Researcher: The target is an ATPase from a Planctomycetota bacterium: MDRPRGVQSRHPAVYALLAKRAGAFVCDDCGVVQYAGKWRWGAPPRVEIQTGRCPACQRIRERYPAGTIRLPRAFLERREEILHMIHNVERARKAENPLERLMEVKESGGRLVITTTGTHIARQIAHRLARRFHQKARIRYAADESLIRVDWEESAERRPAKPSRSARRRGDRP

The starting minibinder is: GDDDDEFEFIRFFSRNYPPEFREIFREFFEENGIYDDDDLLDERNDGVWDQLSDLQNDLFFLARQ

All structures and outcomes here are computed, and none has been tested experimentally.

The first swap is L52F, at a binder leucine with no steady target contact. If this is the only difference from the start, does predicted binding stay the same?

Modeller: No, it increases. F52 brushes target T119 and Y141, while binder W49 leaves target I148. The larger ring may fill spare room. This design becomes the reference, on which further swaps are made.

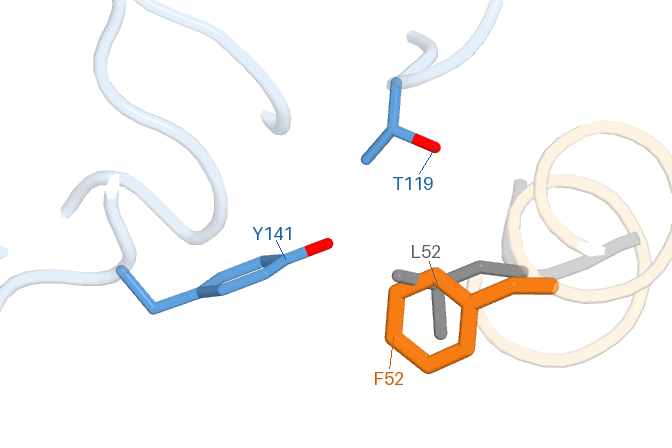
L52F beside target T119 and Y141, with the old side chain gray, the new one orange and target residues blue. These views use one predicted model apiece and draw its polar contacts as dashes; the description keeps to bonds found in a majority of the models.

Researcher: Binder F25, in helix 2, has no lasting target contact. What affinity change is expected for F25Y?

Modeller: A decrease. Y25 finds no partner either, and binder N16 loses its hydrogen bond to target Y64. The contacts offer no direct explanation.

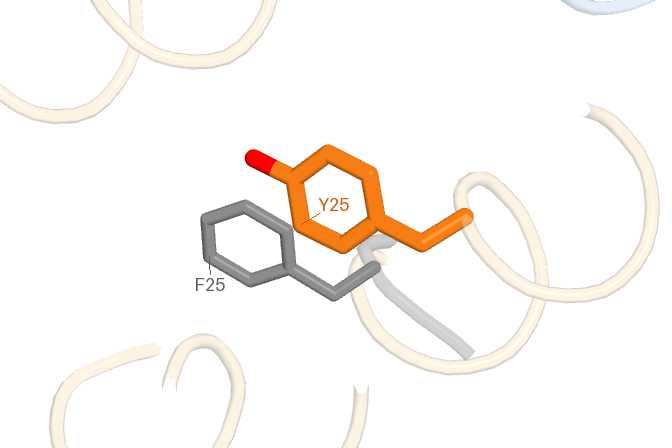
F25Y, with no target residue near enough to draw.

Researcher: Binder L41 rests on target I139, binder D42 grazes target R123, and binder R64 forms a salt bridge with target E62. Is L41D/D42S/R64H a predicted improvement over the reference?

Modeller: No, it's a large step backward. D41 only skims target I139, R140 and Y141, while S42 and H64 hold no steady contacts. Contacts with target A143 and H11 are also lost. Weaker nonpolar packing and the missing salt bridge may both contribute.

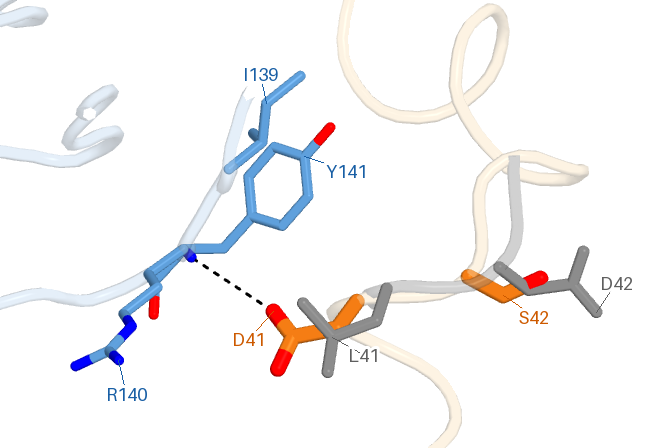
L41D/D42S with target I139, R140 and Y141.

Researcher: Binder N57, in helix 4, touches target P55 and L99 and hydrogen-bonds to target R59 and the T117 backbone. Does N57V improve modelled binding?

Modeller: No, it's a severe regression. The binder cannot be placed reliably, so its contacts are unknown. Valine's side chain cannot form those hydrogen bonds, which is a likely cause.

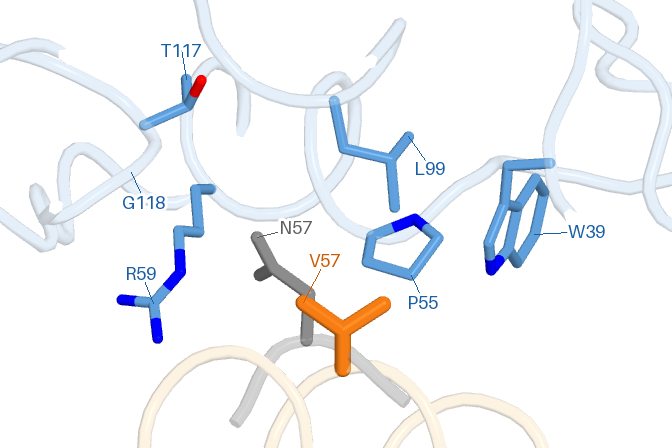
N57V with target P55, R59, L99 and T117.

Researcher: Binder Y17, in a loop, lightly contacts target R59. With Y17F alone, does predicted binding stay the same?

Modeller: No, it decreases. F17 has no steady target contact, suggesting that the hydroxyl helps near the arginine.

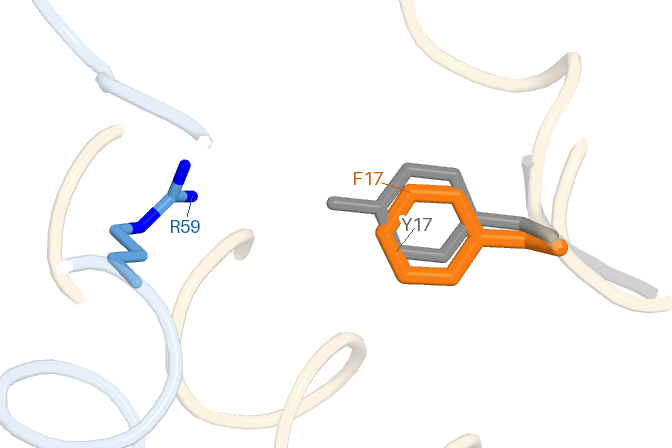
Y17F with target R59.

Researcher: Binder L62, in helix 4, lies against target L17 and L18. What affinity change is expected for L62V?

Modeller: A large decrease. V62 reaches only target L18, the binder shifts, and its S53 and N57 lose hydrogen bonds. Valine is probably too short to span both leucines.

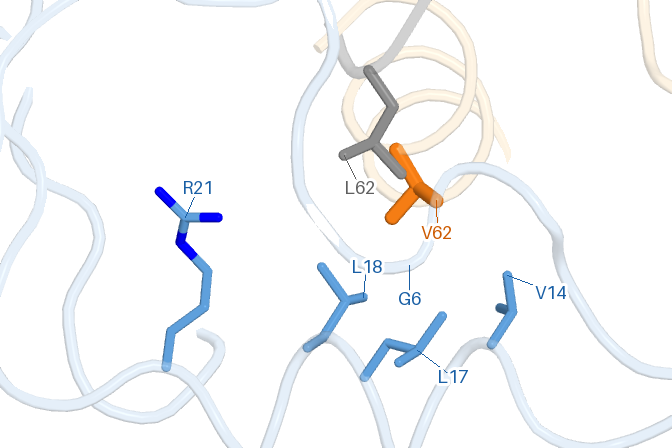
L62V with target V14, L17, L18 and R21.

Researcher: Nearby, binder F60 covers target P55, Q58, R59 and Y64. Is F60L predicted to improve on the reference?

Modeller: No, it's a step backward. L60 keeps only target P55 and R59, and binder L40 loses a backbone hydrogen bond to target R123. This patch seems to need the ring's breadth.

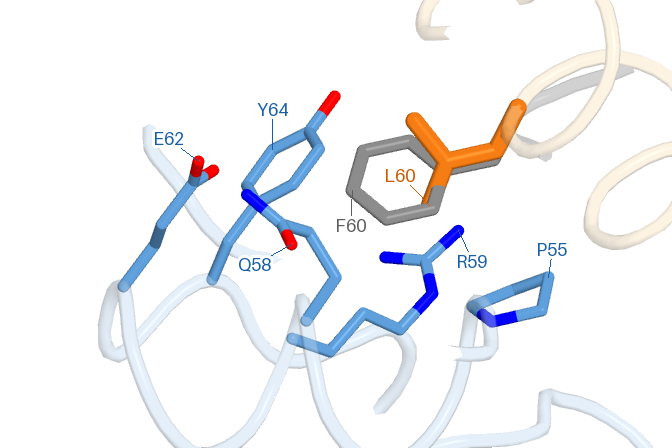
F60L with target P55, Q58, R59 and Y64.

Researcher: Binder F12 contacts target A143 and L147, binder E31 grazes target H11, and binder L62 meets target L17 and L18. Does F12W/E31Q/L62M improve computed binding?

Modeller: No, it's a regression. W12 spreads further and hydrogen-bonds to the target backbone at A142 and A143, Q31 brushes target R3, and M62 keeps both leucines. However, binder S53 and N57 lose hydrogen bonds, which may outweigh the gains. No single swap can be blamed.

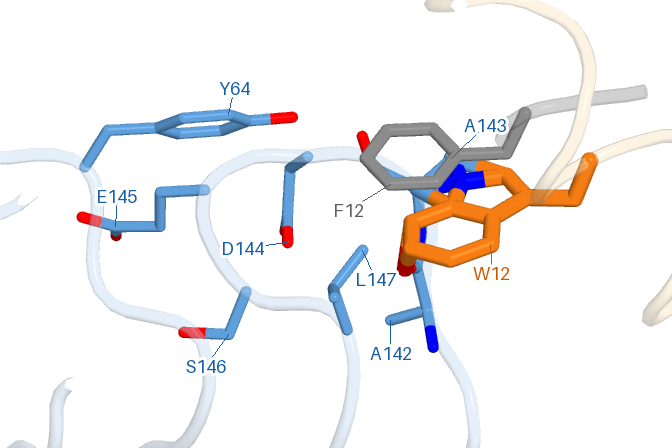
F12W with target A142, A143, S146 and L147.

Researcher: Binder L41, in helix 3, sits against target I139. If L41W is the only difference, does predicted binding stay the same?

Modeller: Yes, about the same. W41 extends over target I139, R140 and Y141, but binder L40 and N57 lose hydrogen bonds, perhaps cancelling the benefit. The reference still carries only L52F.

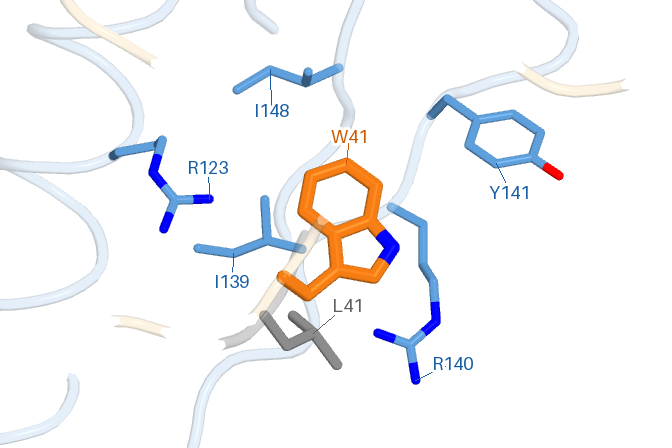
L41W with target I139, R140 and Y141.

Researcher: Binder F61, in helix 4, nestles among target L18, R21, F25, W39 and P55. What affinity change is expected for F61H?

Modeller: A large decrease, with no trustworthy bound arrangement. The smaller, more polar histidine probably suits this largely hydrophobic pocket poorly.

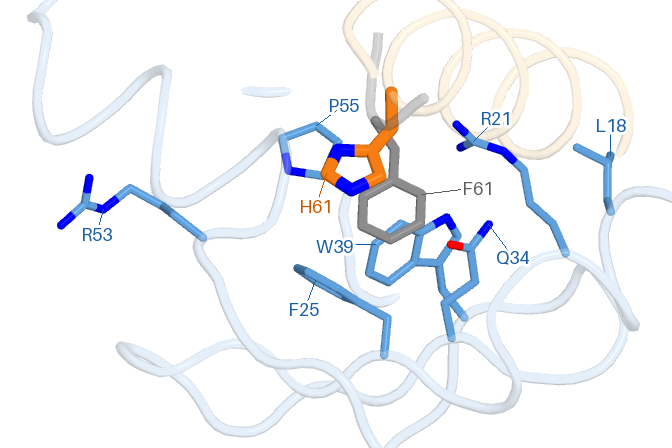
F61H with target L18, R21, F25, W39 and P55.

Researcher: Binder F12 touches target A143 and L147, binder W49 leans on target R123 and Y141, and binder D54 hydrogen-bonds to target N97. Is F12E/W49F/D54Q a predicted improvement?

Modeller: Yes, and all three swaps enter the reference. E12 only grazes target A143, Q54 skims target N97, and F49 keeps the tryptophan's partners. New hydrogen bonds join binder S53 to target T119 and the H120 backbone, and the binder's D46 backbone to target H120. Helix 4 may sit more snugly, though the credit cannot be divided among the swaps.

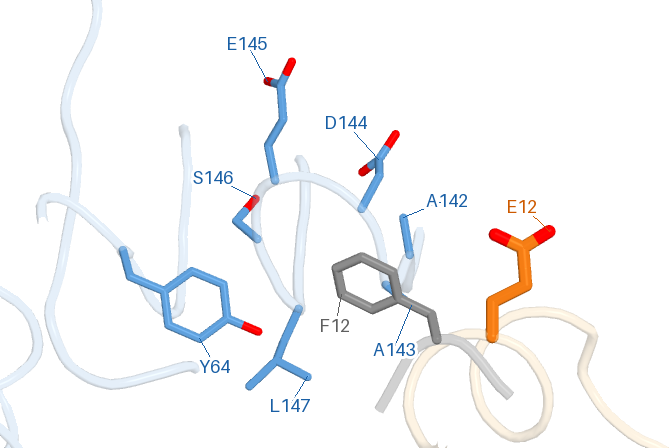
F12E with target A143, D144 and L147.

Researcher: Binder R64, ending helix 4, has that salt bridge to target E62. Does R64H alone improve modelled binding?

Modeller: No, it's a regression. H64 scarcely reaches target E62, and binder D42 and N57 lose contacts. Histidine, shorter and mostly neutral, presumably cannot replace the charge pair.

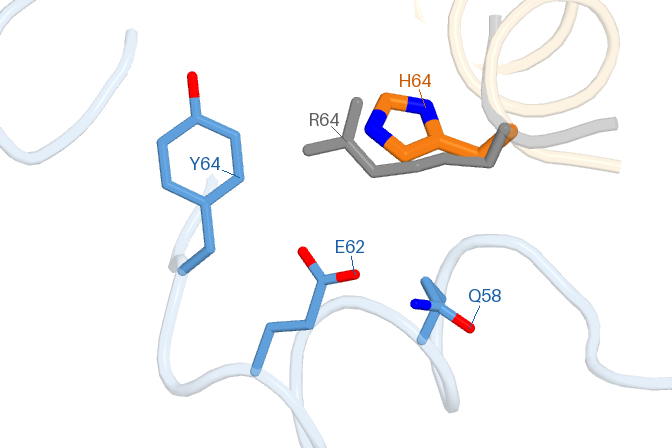
R64H with target Q58, E62 and Y64.

Researcher: Binder N57 touches target P55 and still bonds to target R59 and the T117 backbone. With N57D alone, does predicted binding stay the same?

Modeller: No, it decreases. D57 loses those bonds, touches target L99 and lies close to the negative target E100. Binder D46 and S53 also lose hydrogen bonds. Charge repulsion probably hurts, and aspartate, like valine, lacks asparagine's hydrogen-bond donor.

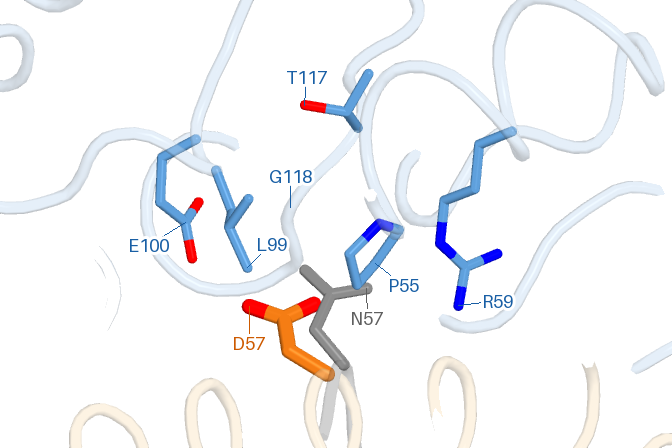
N57D with target R59, L99, E100 and T117.

Researcher: Binder D37, in helix 3, has no consistent target partner. What affinity change is expected for D37A?

Modeller: An increase, so D37A joins the reference. A37 brushes target Y141, and binder F9 and E12 settle against target A143. Yet E12 nears the like charge of target D144, and some contacts with target R123 and H127 disappear. These mixed changes leave the gain unexplained.

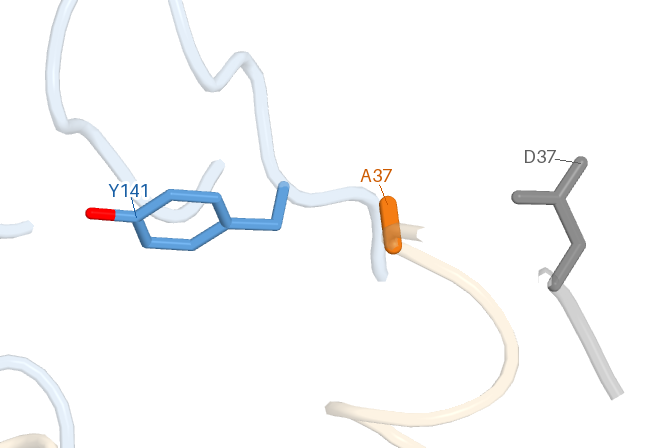
D37A with target Y141.

Researcher: Binder D50, in helix 4, touches and hydrogen-bonds to target H120. Is D50N predicted to improve on the reference?

Modeller: No, it's on par and isn't kept. N50 stays against target H120 without the bond, and binder Q54 loses its bond to target N97. Those bonds appear dispensable.

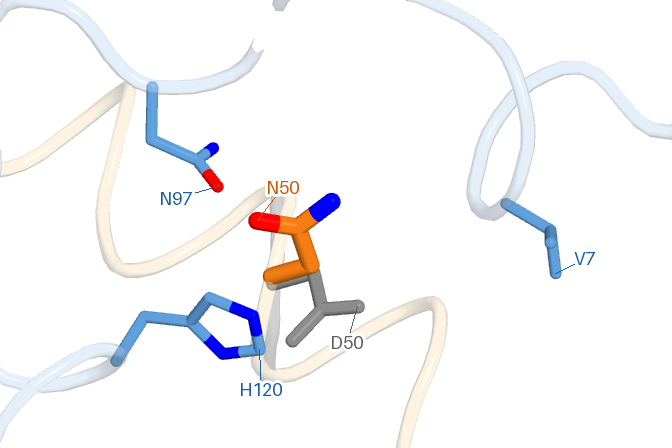
D50N with target V7, N97 and H120.

Researcher: Binder L41 now lies across target I139, R140 and Y141, its backbone bonded to target R123. Does L41D alone improve computed binding?

Modeller: No, it's a regression. D41 only skims target H127 and I139. Binder E43 gains a salt bridge to target R131, but binder F9 and E12 lose packing. Since tryptophan is tolerated in the earlier design, this position probably needs nonpolar bulk.

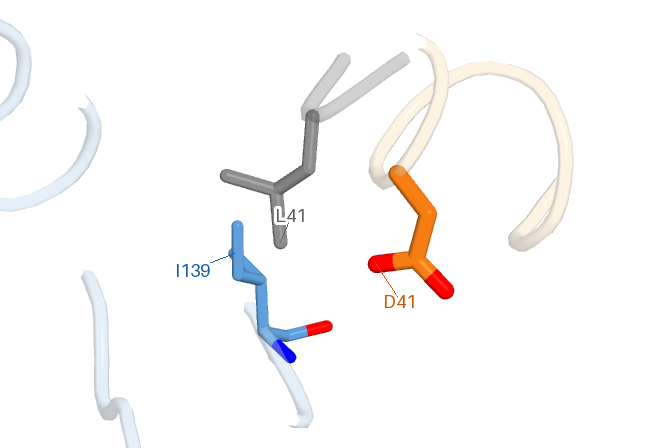
L41D with target I139.

Researcher: Which design is best overall?

Modeller: The one carrying F12E/D37A/W49F/L52F/D54Q, predicted to bind far better than the start, with a confidently modelled interface: GDDDDEFEFIREFSRNYPPEFREIFREFFEENGIYDADDLLDERNDGVFDQFSQLQNDLFFLARQ

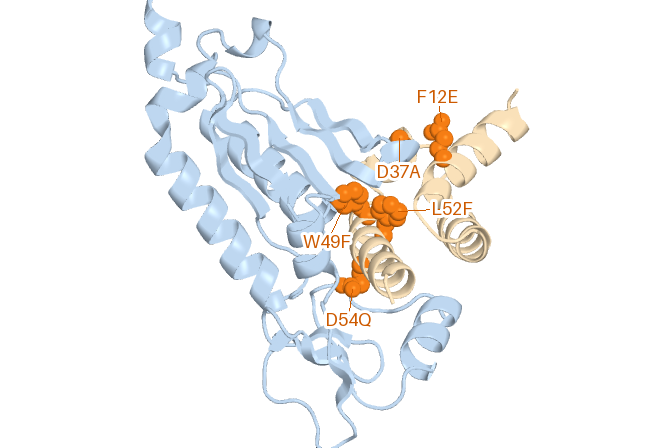
The final complex, with the target pale blue, the binder pale orange and side chains differing from the start as orange spheres.

Researcher: What does this target want from a binder?

Modeller: The predictions favor an interface carried by binder helix 4. They prefer phenylalanine at 61 for the pocket around target F25 and W39, a broad ring at 60 over target P55 and Y64, and leucine at 62 spanning target L17 and L18. Among polar residues, they favor asparagine at 57 for target R59 and T117, and arginine at 64 for target E62. Hydrogen bonds from binder S53 tend to accompany better designs.

Near target Y141, they favor phenylalanine at binder position 52, alanine over aspartate at 37, and a large nonpolar residue at 41. F12E/W49F/D54Q is supported only as a set, while binder position 50 tolerates asparagine.

On the binder, the predictions argue against shrinking 60 or 62, making 61 polar, placing negative charge at 41 or 57, and exchanging tyrosine and phenylalanine at 17 or 25. Extra contacts from bigger side chains bring no predicted gain in the designs where N57 loses its hydrogen bonds.